The target was a 2'-5' RNA ligase family protein from an unclassified Ruegeria.

Target sequence: MTDDTALYSVWLAPNEPVLSELQVLVQEFARVRLAPSFLPHLTLLGDLPVSQAKLAQILSQHAPRIPAQELTVTGVTVGDSFFKSIYLQLSCPPQLSAAQSALAQALPATANPGRFDPHVSVVYGAVECSTQQGIHATLQRFIGSTLRFERMQLVRSSQNTPVIDWQVLKEFALPNEPESVY

Starting minibinder sequence: GKKLRLFVLEFEDENGDKIPFFTFVEVDEDIDDNIVTDEMLDKALEEVKAEMRFIGLDAGPDLKISDFRVLGVR

Here is the predicted structure of the unmutated complex.
Amino acid sequence: MTDDTALYSVWLAPNEPVLSELQVLVQEFARVRLAPSFLPHLTLLGDLPVSQAKLAQILSQHAPRIPAQELTVTGVTVGDSFFKSIYLQLSCPPQLSAAQSALAQALPATANPGRFDPHVSVVYGAVECSTQQGIHATLQRFIGSTLRFERMQLVRSSQNTPVIDWQVLKEFALPNEPESVY
Amino acid sequence: GKKLRLFVLEFEDENGDKIPFFTFVEVDEDIDDNIVTDEMLDKALEEVKAEMRFIGLDAGPDLKISDFRVLGVR
């Protein structure tokens, strides 16, 4: 079921230098496949049926309480869906899981439900076998590395939004030392 | 210090099909962004050969680069 009113998503953006390293790979992998490029990101929640203004309010309230994330690349995975084709699998420590859960509880249910599986995609869509193997080999260099995320983003991005039209609309800093809940 | 470049190496297999490989090469920070030396290309080739072996492809002595592109990463 598609919901063309669920226009917004919440991402974490990786810090430099990994952002630039992943960005150039995403761009070149897209170019050789004549596919659209996209910004490297970890999706916390996608396809949210909520207004931009309300989403921004919730994110501004939560961001000071969410610590910056340091996540380990645990593998390079080839999946079987368009938005999970070739991706970096990330660790999911309790503080990431708690942040994702808290945001999910504060917002309407996503139009695209599923188990939270933190990852950073590098390729969308089907890939010819030999090219897929080459990309998989190229990405092995990231396994065991740590990606740092200090920026949470409000994004126009959904399953019904063409990838070329995706746009980061607002950004919220995640502190090293988050504020107390109380 | 060093900076990072992405080499995209295109190889032609025995059937004429073109296969891209991607590898990062560290270069001296003061190298002109438009300069690609034989040393840089040789490093990229060695890394791609290792990638090929990882996925079970034998590069062989007849391996030929049909094209390449280099992009700055930083």

All structures and effects on binding described here came from computational prediction, not from laboratory measurement.

In our computational screen, F21R was predicted to weaken binding greatly. In the starting design, our initial template, F21 sat on the binder's second strand and rested against target G134. With arginine, the binder could not be placed reliably. Glycine leaves a helix surface open for a flat ring to cover, and a flexible, charged side chain probably covered it poorly.

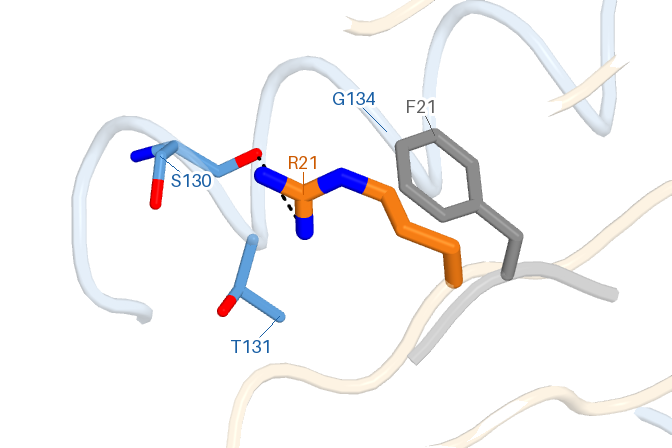
F21R near target S130, T131 and G134, with the old side chain in gray, the new one in orange and target residues in blue. Each close-up shows one of several predicted models, with close polar atoms joined by dashes; the discussion ignores those that don't recur across predictions.

The binder was changed by I55K, and a large impairment of predicted binding followed. I55, on the binder's helix, had lain against target Q133 and A137. The lysine variant had no dependable bound structure. Neither target residue offers a negative charge, so the long cationic side chain may have lacked a partner.

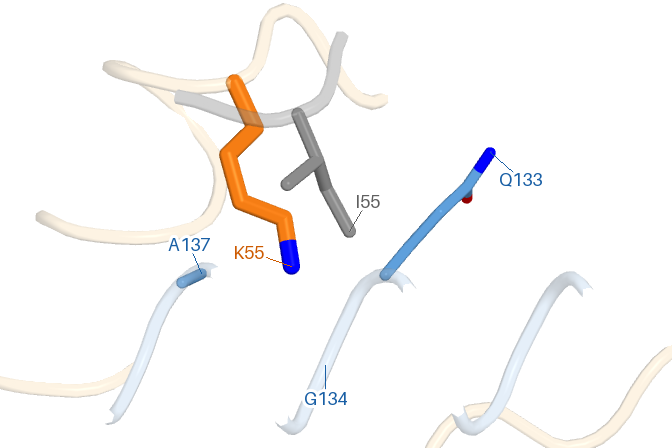
I55K beside target Q133, G134 and A137.

When we introduced I55Y, we saw much looser modelled binding. The isoleucine's contacts with target Q133 and A137 gave way to an uncertain placement of the whole binder. Tyrosine is uncharged, so bulk was the likelier problem: its ring may not have fitted between the binder and target helices.

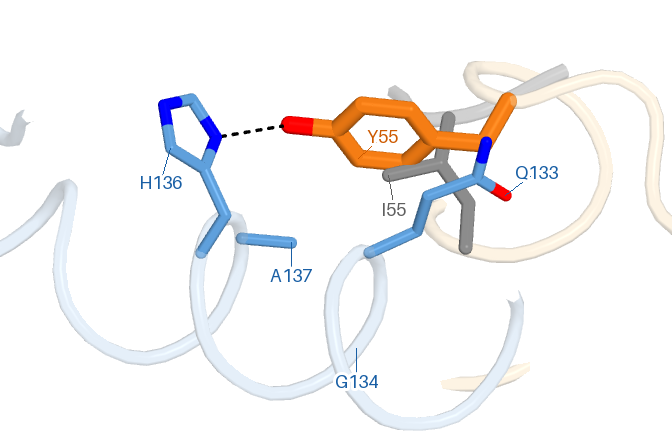
I55Y with target Q133, G134, H136 and A137.

Adding F22L to the binder was expected to make binding far weaker. F22, on the second strand, had nestled among target E28, F29, V32 and T138, with a backbone hydrogen bond to T138. Leucine gave no trustworthy complex. It kept the hydrophobic character, which suggested that this site also needed the ring's size or flat shape.

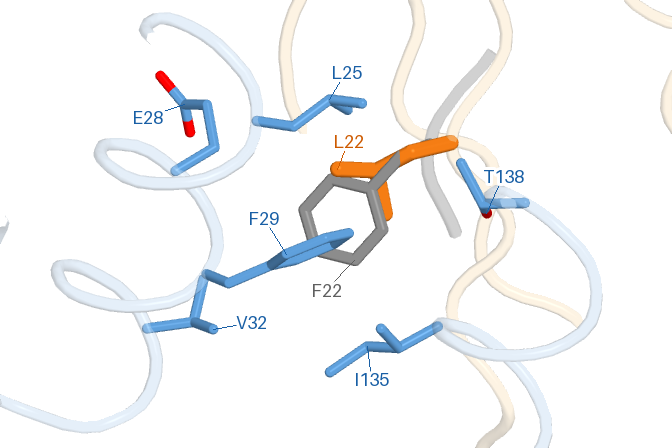
F22L among target L25, E28, F29, V32, I135 and T138.

The screen predicted that F21Q would weaken binding sharply. The template's ring had covered target G134, whereas the glutamine variant found no convincing binding position. Since a neutral polar residue fared as poorly as arginine, loss of the hydrophobic ring was a better explanation than charge.

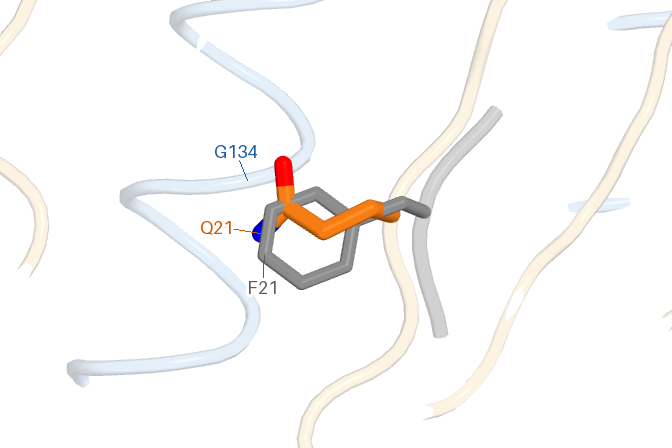
F21Q next to target G134.

Changing the binder by E51F led to a severe impairment of computed binding. E51, on the binder's helix, had contacted target A137 and hydrogen-bonded to T138. No reliable arrangement emerged with phenylalanine, whose side chain cannot make that bond and may also have crowded the target helix.

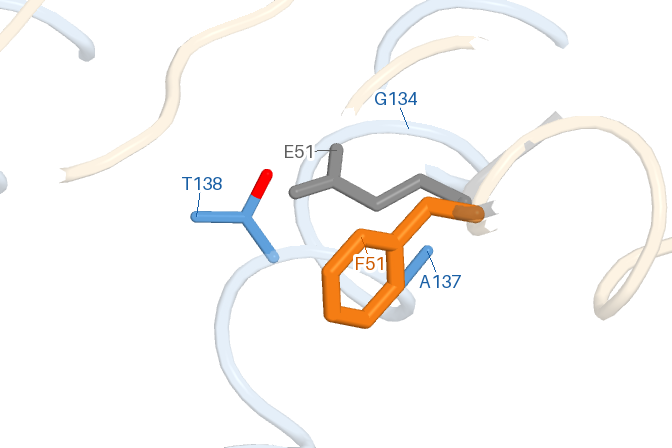
E51F near target G134, A137 and T138, with the variant superimposed on the template's pose.

On introducing F22Y and R74E together, we saw far looser predicted binding. F22 had occupied the site around target F29 and V32, while R74, at the binder's C-terminus, had only grazed target S20. The variant's placement was unresolved. A hydroxyl could have been awkward in a largely nonpolar site, and the charge reversal could have been unfavorable near target E21 and E28, but the effects could not be separated.

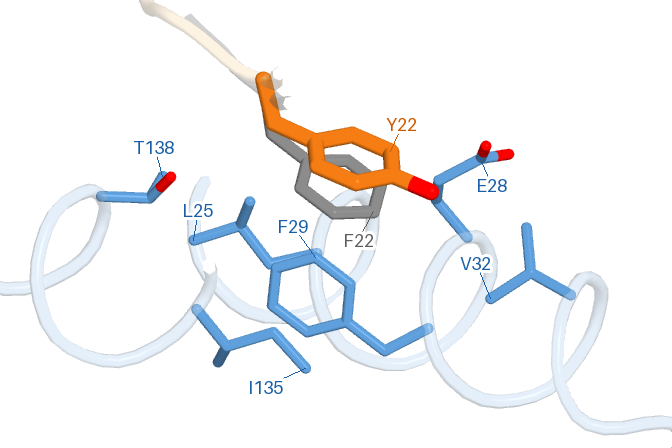
F22Y, made together with R74E, among target L25, E28, F29, V32, I135 and T138.

Adding F22S was expected to make binding much weaker. No credible complex formed in the prediction. Serine retained the backbone group that had bonded to target T138, but was presumably too small and polar to replace the ring against E28, F29 and V32.

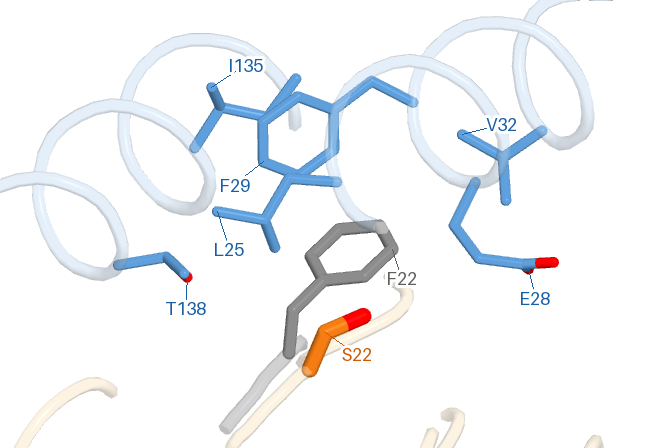
F22S near target E28, F29, V32 and T138, with the variant overlaid on the template's pose.

In the screen, F22V was predicted to weaken binding substantially, again leaving the binder's position uncertain. Valine is hydrophobic and well suited to strands, but it probably fell short of target F29 and V32, which phenylalanine had reached.

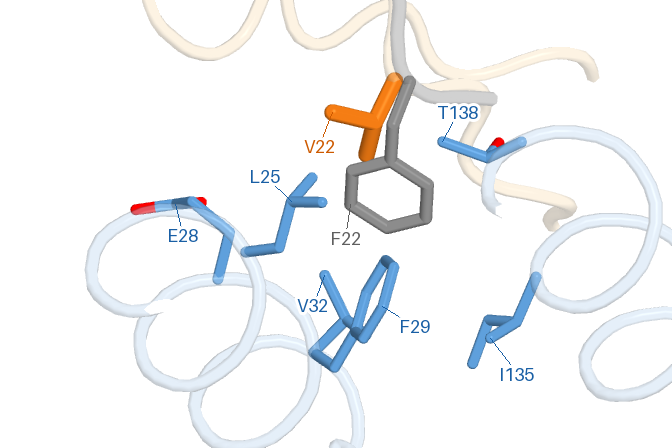
F22V near target F29, V32, I135 and T138, with the variant aligned to the template's pose.

The binder was changed by I55S, and a large enhancement of predicted binding followed. Where isoleucine had pressed against target Q133 and A137, serine merely brushed A137, so added contact at this position did not explain the gain. Isoleucine branches close to the backbone, and removing that bulk may have let the helices settle together, consistent with the poor showing of the larger lysine and tyrosine. This variant became the template.

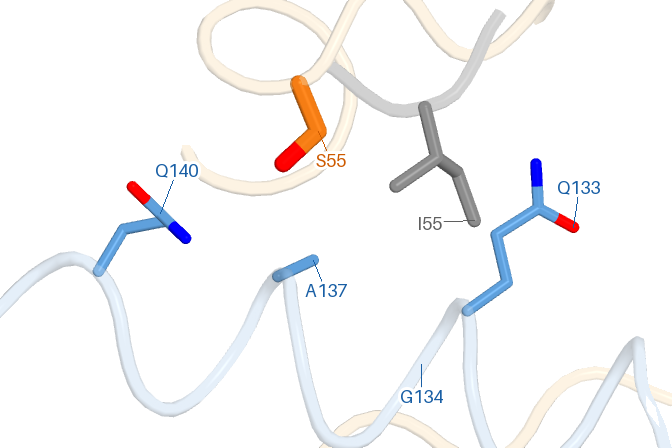
I55S beside target Q133, G134, A137 and Q140.

When we introduced F11Y, we saw tighter modelled binding. Neither residue at this position on the binder's first strand touched the target consistently, so the contacts left the improvement unexplained. An indirect effect on the binder's fold was possible. F11Y joined I55S in the template.

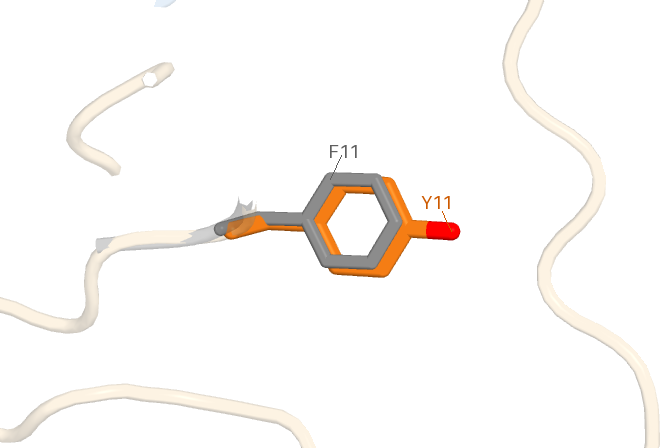
F11Y on the binder, with no target residue close enough to be drawn.

Adding E51Q was expected to make binding about the same. In the current template, E51 contacted target A137 and T138, hydrogen-bonded to T138 and formed a salt bridge with R141. Glutamine kept the A137 contact and the hydrogen bond, but lost the salt bridge and the packing against T138. The hydrogen bond from a side chain of this length therefore seemed more important than the charge. The template kept E51.

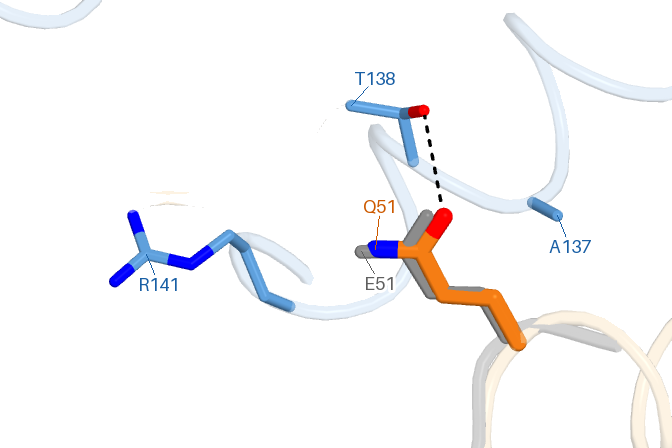
E51Q with target A137, T138 and R141.

Our screen predicted that E51K would weaken binding greatly. Lysine only skimmed target A137 and T138, without the hydrogen bond or the R141 salt bridge, and binder F21 also lost contact with A137. Unlike glutamate and glutamine, lysine cannot accept a hydrogen bond at its tip, and R141 may have repelled it. Together with E51F, this pointed to a need for an acceptor facing T138.

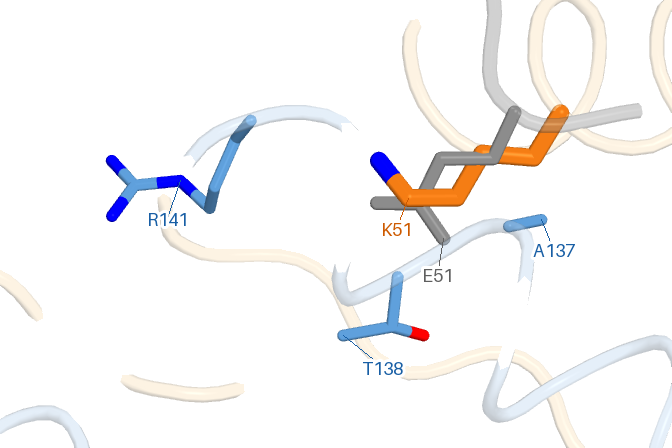
E51K with target A137, T138 and R141.

Changing the binder by F22G brought a large impairment of computed binding. In this template, F22 touched target E28, F29, V32, I135 and T138 and kept its backbone bond to T138. With glycine, the binder adopted a different pose, in which residue 22 had only a faint contact with V24. The ring appeared to anchor the binder in place.

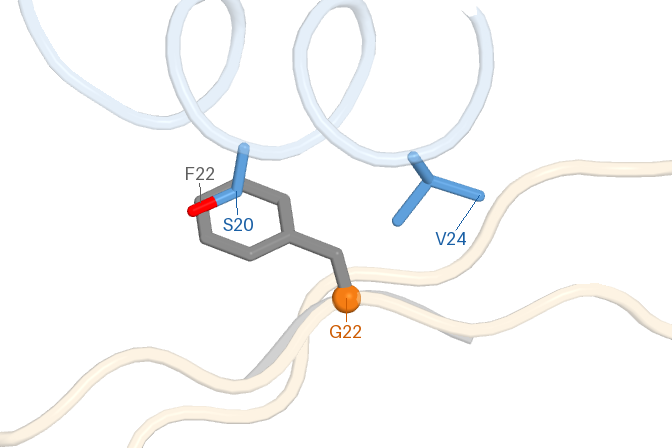
F22G near target S20 and V24, with the template superimposed on the variant's pose.

On introducing S55L and G72R together, we saw tighter predicted binding. In this template, S55 touched target Q133 and made a backbone hydrogen bond to it. Leucine lacked that bond but lay against both Q133 and A137. It branches farther from the backbone than isoleucine and may have fitted more comfortably.

On the binder's third strand, G72 had scarcely reached target R31. Arginine lay along E28 and R31 and formed a salt bridge with E28, despite the nearby positive charge of R31. Elsewhere, binder L6, V8 and F21 lost their contacts with target L25, E28 and G134, respectively. The new packing and salt bridge plausibly outweighed these losses, but neither change was tested alone. Both were kept.

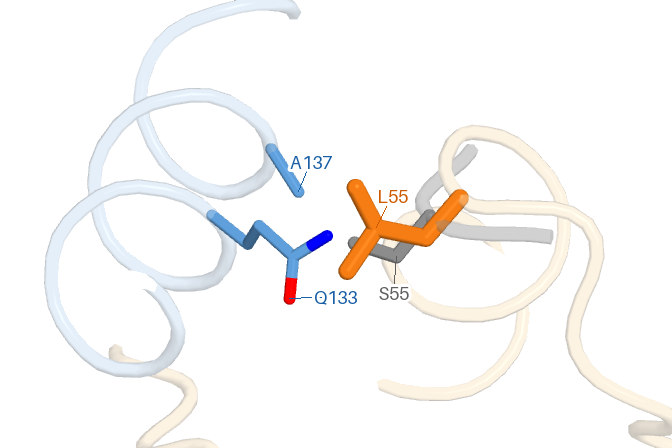
S55L, made together with G72R, beside target Q133 and A137.

This variant was the best overall. It differed from the start by F11Y, I55L and G72R, had a confidently modelled interface and was predicted to bind far better.

Final sequence: GKKLRLFVLEYEDENGDKIPFFTFVEVDEDIDDNIVTDEMLDKALEEVKAEMRFLGLDAGPDLKISDFRVLRVR

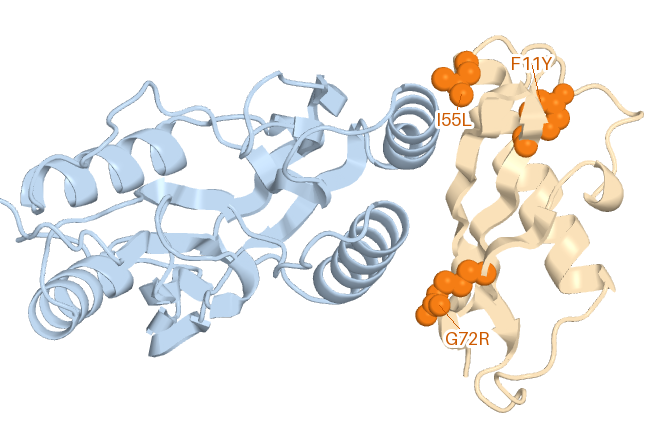
The final complex, with the target in pale blue, the binder in pale orange and side chains that differ from the start as orange spheres.

For this target, the predictions favored a binder spanning the helical surfaces at E21–V32 and S130–R141. They favored phenylalanine at binder position 22, set among target F29, V32, I135 and T138, with nonpolar L4, L6 and F24 covering the region around target E21, V24 and L25. On the binder's helix, F54 lay against target H136, A137 and Q140, and position 51 did best with a hydrogen-bond acceptor for T138, either glutamate or glutamine.

At position 55, the predictions favored serine, or leucine when accompanied by R72. Binder R72 and R74 both paired with target E28 in the final model, and tyrosine was preferred at position 11 for unclear reasons. The choices to avoid were smaller or nonaromatic residues at 22, arginine or glutamine at 21, phenylalanine or lysine at 51, lysine or tyrosine at 55, and the combination of F22Y with R74E.